# Minibinder variants against a bacterial DUF3783 domain-containing protein

The surface that this binder covers on its target, a bacterial DUF3783 domain-containing protein, spans a short strand and the helices and loops around it. Leucine and tryptophan side chains form a nonpolar patch, with glutamates, arginines and a lysine nearby. The binder is a 74-residue minibinder of three helices, and its third helix supplies most of the contacts.

Target sequence: MSGTTFKKVEASTRSLYGPRAMLVCGFSPADQDKLMRMTGDMGLSPLPMIFTTETDGTVCLGDLVNRPDQSGRGGDSPGLARAIVLSGITEAELHRILTAYRESGLPRPLWATLTPTSENWPLSELLAELDAERRAMENRKQP

Starting binder: SREALYEELKKAYFYLKREYEERGMFQYGMIMQNLKNLFNELNELKDADVSDEEWDDVVEQFVEYFSILISLMR

Computed backbone of the complex, before any changes:
């Protein structure tokens, strides 16, 4: 099954799996404020933002994305990688978020989405996999 | 070198494209199309007279979309 016009239209308007949320790990309170300003300025439908705390590494992604908006805000999670997990947004919104983030000047995070499989993973396991993938890619970029 | 990095990203791209197709992930077609466009841009820029900043920017965008698609395969 490959790229028909009907499939492209359906994909661009369909939400990704999961409840609508942005799960944010490893951001300082100052960077949390910048991120909230960024998303607020985009004109998206309301997007709950969940900021993890240091002890959230053992919590499954599915439980984390269901927390109240701005839960964990102001927390410090220096033991967790800088990462953003996107849940329940559309592909068009994903593209807009990636673009806006690049323009924001914030340090690049690890990016992921929620899936039926990964929702059962503890956050720390997802972060370890993402970090390993980043390191593997960075090794290919270096002589 | 840009050519060496391009060749590594090319291997990764075609591996991901195969997995995308075999798993029937067509609901994510916009994300896959963006990755394809970035891959094509890398192919053009590796031979072009562009700044390292422009090259690195496209590489990082590729890595972002690649990471998203890999995440969707979990």
């Amino acid at each position: 099954m490959s790229g028909t016009t009907f499939k492209k239209v359906e994909a661009s308007t369909r939400s990704l799996y999961g409840p609508r949320a942005m799960l944010v790990c490893g951001f300082s309170p100052a960077d949390q404020d910048k991120l909230m300003r960024m998303t607020g300025d985009m004109g998206l439908s309301p997007l709950p933002m969940i900021f993890t705390t240091e002890t959230d590494g053992t919590v499954c992604l599915g439980d984390l994305v269901n927390r109240p908006d701005q839960s964990g805000r102001g927390g410090d999670s220096p033991g967790l990688a800088r990462a953003i997990v996107l849940s329940g947004i559309t592909e068009a919104e994903l593209h807009r978020i990636l673009t806006a983030y690049r323009e924001s000047g914030l340090p690049r995070p690890l990016w992921a989405t929620l899936t039926p499989t990964s929702e059962n993973w503890p956050l720390s396991e997802l972060l370890a996999e993402l970090d390993a993938e980043r390191r593997a890619m960075e090794n290919r970029k270096q002589p | 070198s840009r050519e060496a990095l391009y060749e590594e990203l090319k291997k990764a791209y075609f591996y991901l494209k195969r997995e995308y197709e075999e798993r029937g992930m067509f609901q994510y077609g916009m994300i896959m199309q963006n990755l394809k466009n970035l891959f094509n841009e890398l192919n053009e820029l590796k031979d072009a007279d562009v700044s390292d900043e422009e090259w690195d920017d496209v590489v990082e965008q590729f890595v972002e979309y690649f990471s998203i698609l890999i995440s969707l395969m979990r």

All structures and outcomes here are computed predictions, with no confirmation from experiment. Each trial mutates the current lead, meaning the best design so far, and is compared with it.

## 1. M30→E and E64→D

Together, M30→E and E64→D seem to enhance predicted affinity greatly. In binder helix 2, M30 rests against target S12, E91 and A92 and makes a backbone hydrogen bond to E91. Glutamate loses the A92 contact, keeps the rest and adds a hydrogen bond to the S12 backbone, although its charge sits close to the like charge of E91.

In helix 3, the shorter D64 stays against target W111 and trades a salt bridge with target R102 for bridges with R108 and R134. The new polar contacts may explain the gain, but neither mutation can be credited alone. Both are carried forward.

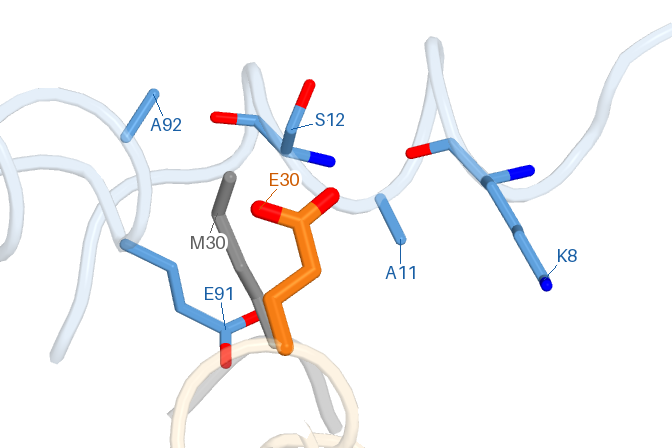
M30→E near target K8, A11, S12, E91 and A92, with the old side chain in gray, the new one in orange and target residues in blue. Throughout, dashed lines are the polar contacts of just the one model drawn; the description keeps to bonds found in a majority of the models.

## 2. G29→V and Q61→W

The short version for G29→V with Q61→W: likely worse binding, by prediction. Position 29, in binder helix 2, only grazes target E91 as either glycine or valine. In helix 3, Q61 lies against target R102 and hydrogen bonds to it, whereas tryptophan spreads over target H95, L98, T99 and R102 without that bond. The cost could come from the lost bond, the bulky ring or the replacement of a flexible glycine. Neither mutation is kept.

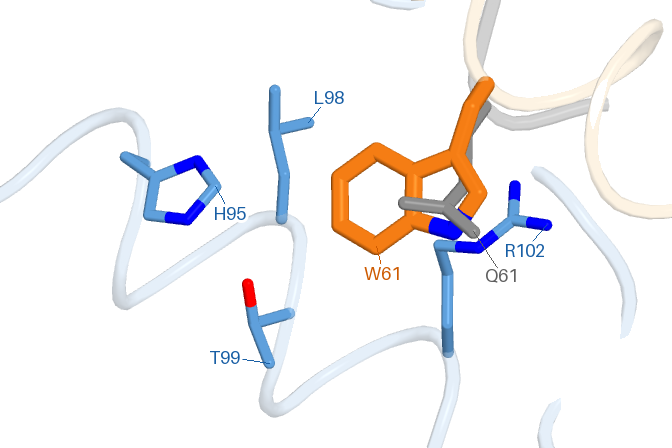
Q61→W with target H95, L98, T99 and R102.

## 3. V63→E

Carrying V63→E, the binder is predicted to hold the target more strongly than the current lead does. V63, in helix 3, touches target R134 and M137. Glutamate keeps the M137 contact and forms salt bridges with target R108 and K141, which plausibly outweigh the nearby negative charge of target E138. Backbone hydrogen bonds also appear from binder G29 to target E91 and from binder D57 to target R102. This variant becomes the current lead.

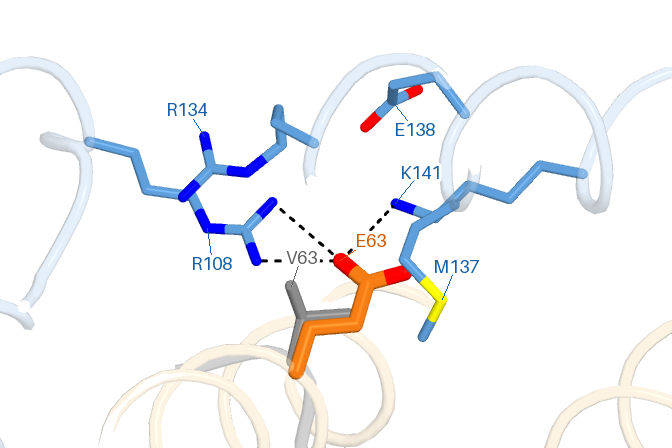
V63→E among target R108, R134, M137, E138 and K141.

## 4. E60→D

In this model, E60→D appears to leave the binder no better or worse at binding the target. E60, in helix 3, leans on target R108 and makes a backbone hydrogen bond to it. Aspartate keeps the packing and replaces the bond with salt bridges to target R108 and K141, while binder D57 loses its backbone bond to target R102. Gains and losses may cancel, and E60 stays.

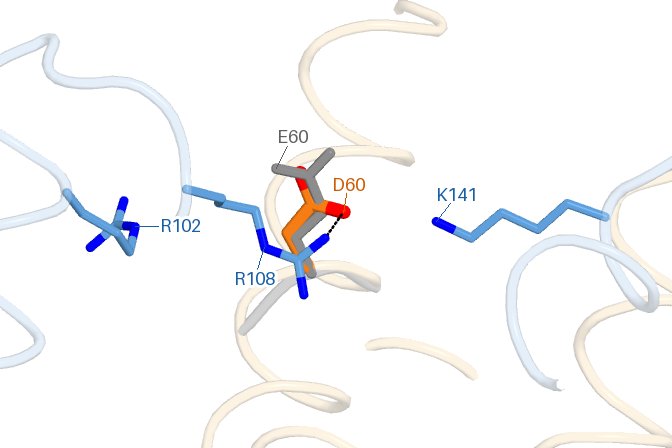
E60→D beside target R102, R108 and K141.

## 5. F14→E and N34→E

As far as predicted binding goes, the pair F14→E and N34→E is neutral. Position 14, in binder helix 1, has no lasting contact with the target before or after. In helix 2, N34 only brushes target H95, and glutamate settles against it, but the backbone bond between binder G29 and target E91 disappears. Neither new charge finds a salt-bridge partner, which may be why nothing is gained. The current lead is unchanged.

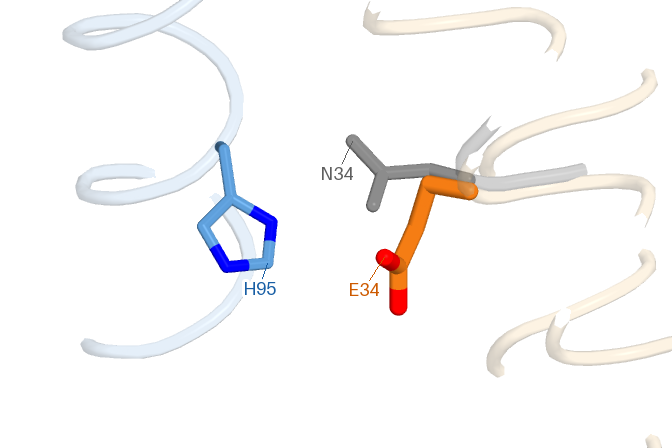
N34→E next to target H95.

## 6. D57→S

D57→S seems to leave predicted affinity intact. D57, in binder helix 3, makes a salt bridge and a backbone hydrogen bond with target R102, which serine hardly reaches. These contacts therefore look dispensable, as surface ion pairs often are when water competes for both partners. The current lead retains D57.

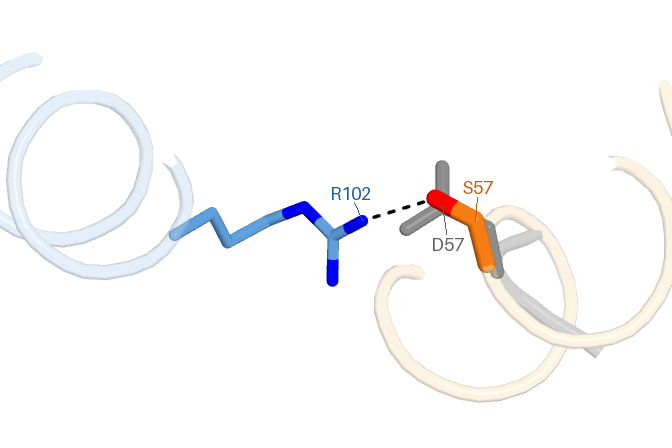
D57→S next to target R102.

## 7. I31→K

The short version for I31→K: much worse binding is expected. I31, in binder helix 2, nestles against target E91 and L94 and makes a backbone hydrogen bond to E91. Lysine still touches both and even forms a salt bridge with E91. However, binder positions 29, 30 and 31 all lose their backbone bonds to that glutamate, and binder E30 no longer rests on it.

A likely reading is that isoleucine, a good nonpolar match for target L94, seats the start of helix 2 where its backbone can bond to E91, and that an ion pair is a poor substitute. The mutation is dropped.

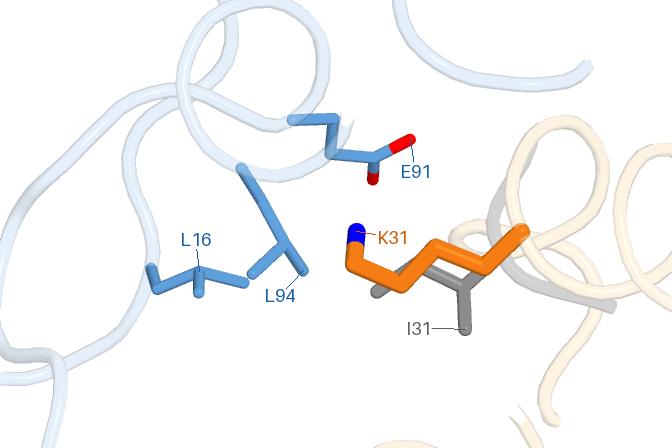
I31→K with target L16, E91 and L94.

## 8. I68→M

Carrying I68→M, the binder forms a modelled interaction that is weaker than that of the current lead. I68, in helix 3, sits on the nonpolar patch, against target L94, W111, A112 and T113. Methionine gives up T113 and extends to target L86 and L98. Both side chains are hydrophobic, so shape is the probable difference: branched isoleucine may fit more snugly, and it has less flexibility to lose on binding. I68 stays.

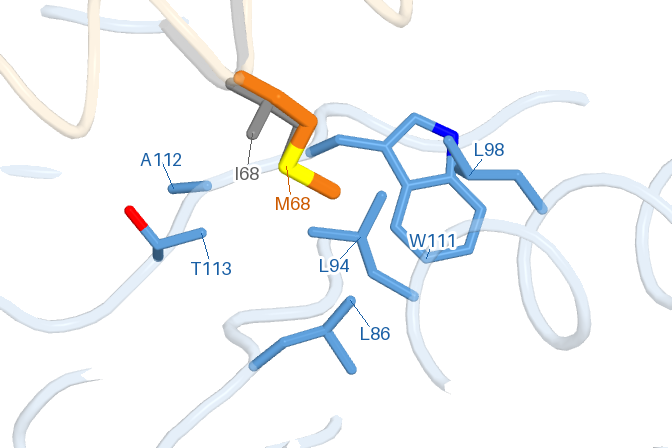
I68→M among target L86, L94, L98, W111, A112 and T113.

## 9. F66→E

In this model, F66→E appears to leave the binder better at binding the target. In the current lead, F66 of helix 3 has no consistent target contact. Glutamate lies against target M137 and forms a salt bridge with target R140. That arginine also gains a bridge from binder E63 and a contact with binder L9. The gain plausibly comes from engaging R140 with both helix 1 and helix 3. The mutation is carried forward.

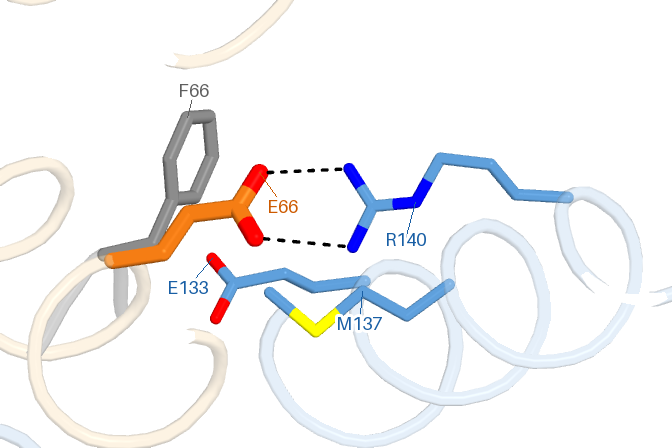
F66→E with target E133, M137 and R140.

## 10. E30→A

As far as binding the target goes, E30→A is predicted to be neutral. At this helix 2 position, alanine keeps the packing and backbone bond with target E91. It loses the contact with target S12 but also removes the like charge beside E91, and binder E63 comes to rest on target R108.

The glutamate side chain thus seems unnecessary. The gain in trial 1 may owe more to D64 or to the removal of methionine, although this trial cannot separate the two. E30 stays.

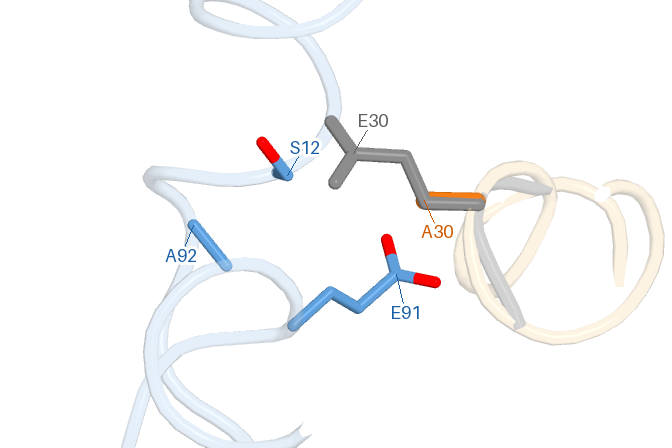
E30→A beside target S12, E91 and A92.

## 11. S71→W

S71→W seems to leave computed affinity where it is. S71, in binder helix 3, touches target A112 and hydrogen bonds to the backbone and side chain of target T113. Tryptophan instead lies against target W121, L126 and E129. Binder I68 loses contact with target A112 and T113, and binder L72 with T113, while binder N34 gains contact with target H95. The new aromatic packing may just repay the lost hold on the strand. The mutation is not kept.

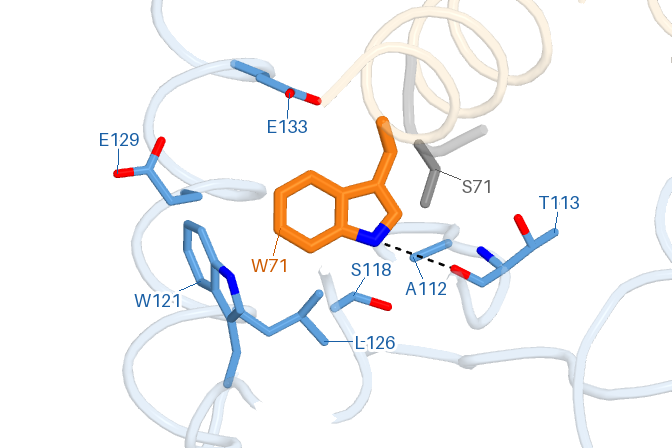
S71→W among target A112, T113, S118, W121, L126, E129 and E133.

## 12. D57→S

The short version for D57→S, now in a binder carrying E66: likely no change in predicted binding. The helix 3 aspartate forms a salt bridge with target R102, and serine again leaves only a glancing contact. This agrees with trial 6 in suggesting that the bridge adds little. The current lead is unchanged.

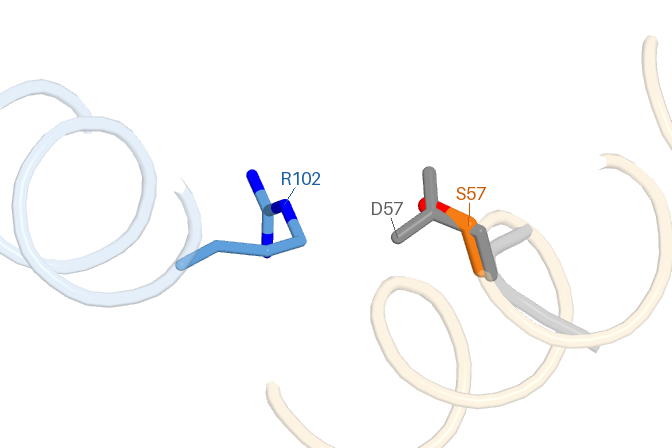
D57→S with target R102.

## 13. E8→W and E60→D

Carrying E8→W and E60→D, the binder forms an interaction whose predicted strength about matches that of the current lead. Position 8, in helix 1, rests on target R140 with either side chain, although binder L9 loses its contact with that arginine. In helix 3, D60 stays against target R108 and again adds salt bridges to target R108 and K141. As in trial 4, the extra bridges come with no net benefit. Neither mutation is kept.

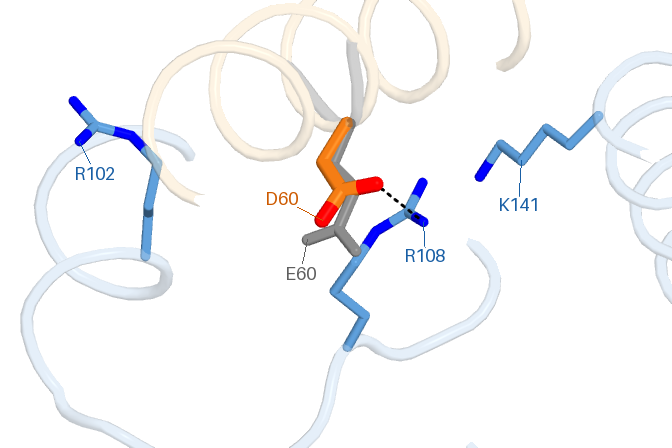
E60→D with target R102, R108 and K141.

## 14. E63→R

In this model, E63→R appears to leave the binder worse at binding the target. E63, in helix 3, forms salt bridges with target R108, R140 and K141 and touches target M137. Arginine loses all of these and brings a positive charge close to R140, which also loses its contact with binder L9. Since glutamate outranks both valine and arginine here, this basic cluster probably favors an acidic partner. E63 stays.

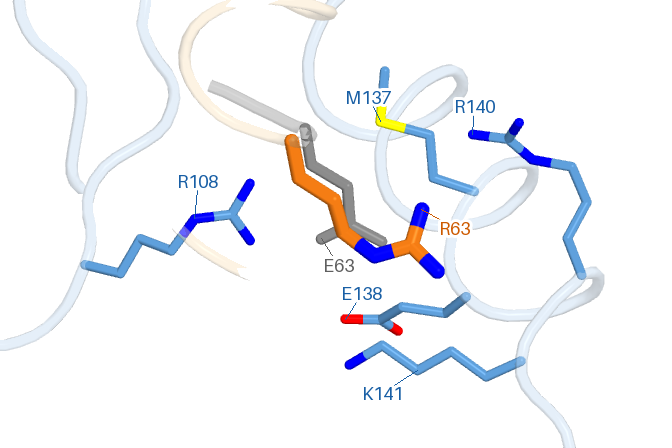
E63→R among target R108, M137, E138, R140 and K141.

## 15. E60→K

As far as modelled binding goes, E60→K is neutral. In the current lead, E60 of helix 3 leans on target R108 without a salt bridge. Lysine keeps that contact and adds a backbone hydrogen bond to R108. Glutamate, aspartate and lysine all fare alike, so charge seems to matter little here, only one helical turn from binder position 63. The mutation is not kept.

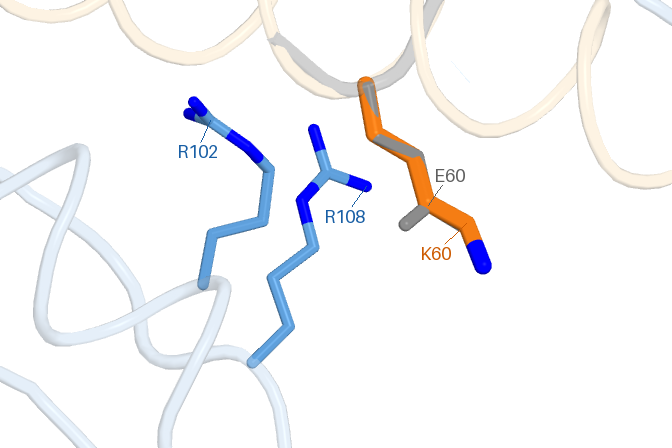
E60→K beside target R102 and R108.

## 16. L5→I

L5→I seems to leave predicted affinity intact. L5, in binder helix 1, touches target R140 and K141, and isoleucine reaches only K141. Binder L9 also loses contact with R140, while binder E63 gains packing against K141. The swap between similar nonpolar side chains appears to reshuffle contacts at little cost. L5 stays.

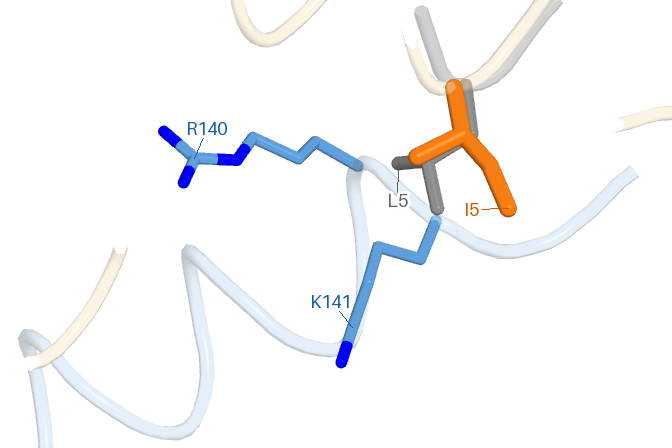
L5→I next to target R140 and K141.

## The final design

The best design overall is the one from trial 9. It carries M30→E, V63→E, E64→D and F66→E. It is predicted to bind far better than the starting binder, and its interface is modelled with confidence.

Final binder: SREALYEELKKAYFYLKREYEERGMFQYGEIMQNLKNLFNELNELKDADVSDEEWDDVVEQFEDYESILISLMR

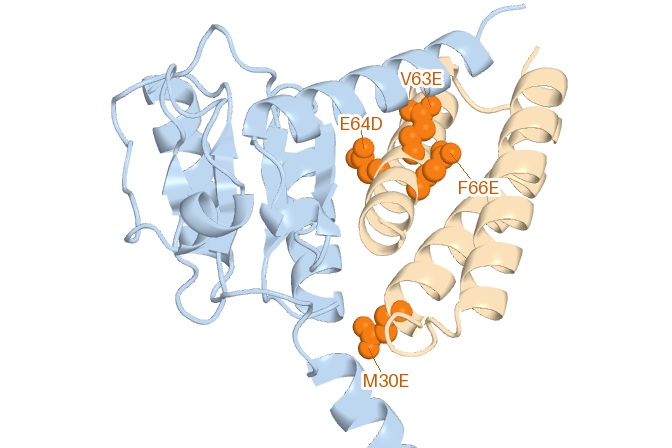
The whole final complex, with the target in pale blue, the binder in pale orange and the side chains that differ from the start as orange spheres.

## What this target wants from a binder

The predictions favor branched nonpolar side chains at binder positions 31 and 68. I31 meets target L94 while the backbone at positions 30 and 31 bonds to target E91, and I68 covers target L94 and the strand from W111 to T113. Binder Y28, Y65 and R74 also contact the target, but their importance is untested.

Facing target R108, R140 and K141, the predictions favor acidic side chains on helix 3, namely glutamate at 63 and 66. Aspartate at 64 fits this pattern, although it is tested only together with M30→E. Binder positions 5, 57, 60 and 71 tolerate the substitutions tried, and alanine serves as well as glutamate at 30.

The changes to avoid, by these predictions, are lysine at 31 above all, then methionine at 68, arginine at 63, and valine at 29 combined with tryptophan at 61. An extra salt bridge or a larger side chain does not in itself improve predicted binding. The favored designs complement the target's basic cluster while preserving the nonpolar fit and the backbone bonds to target E91.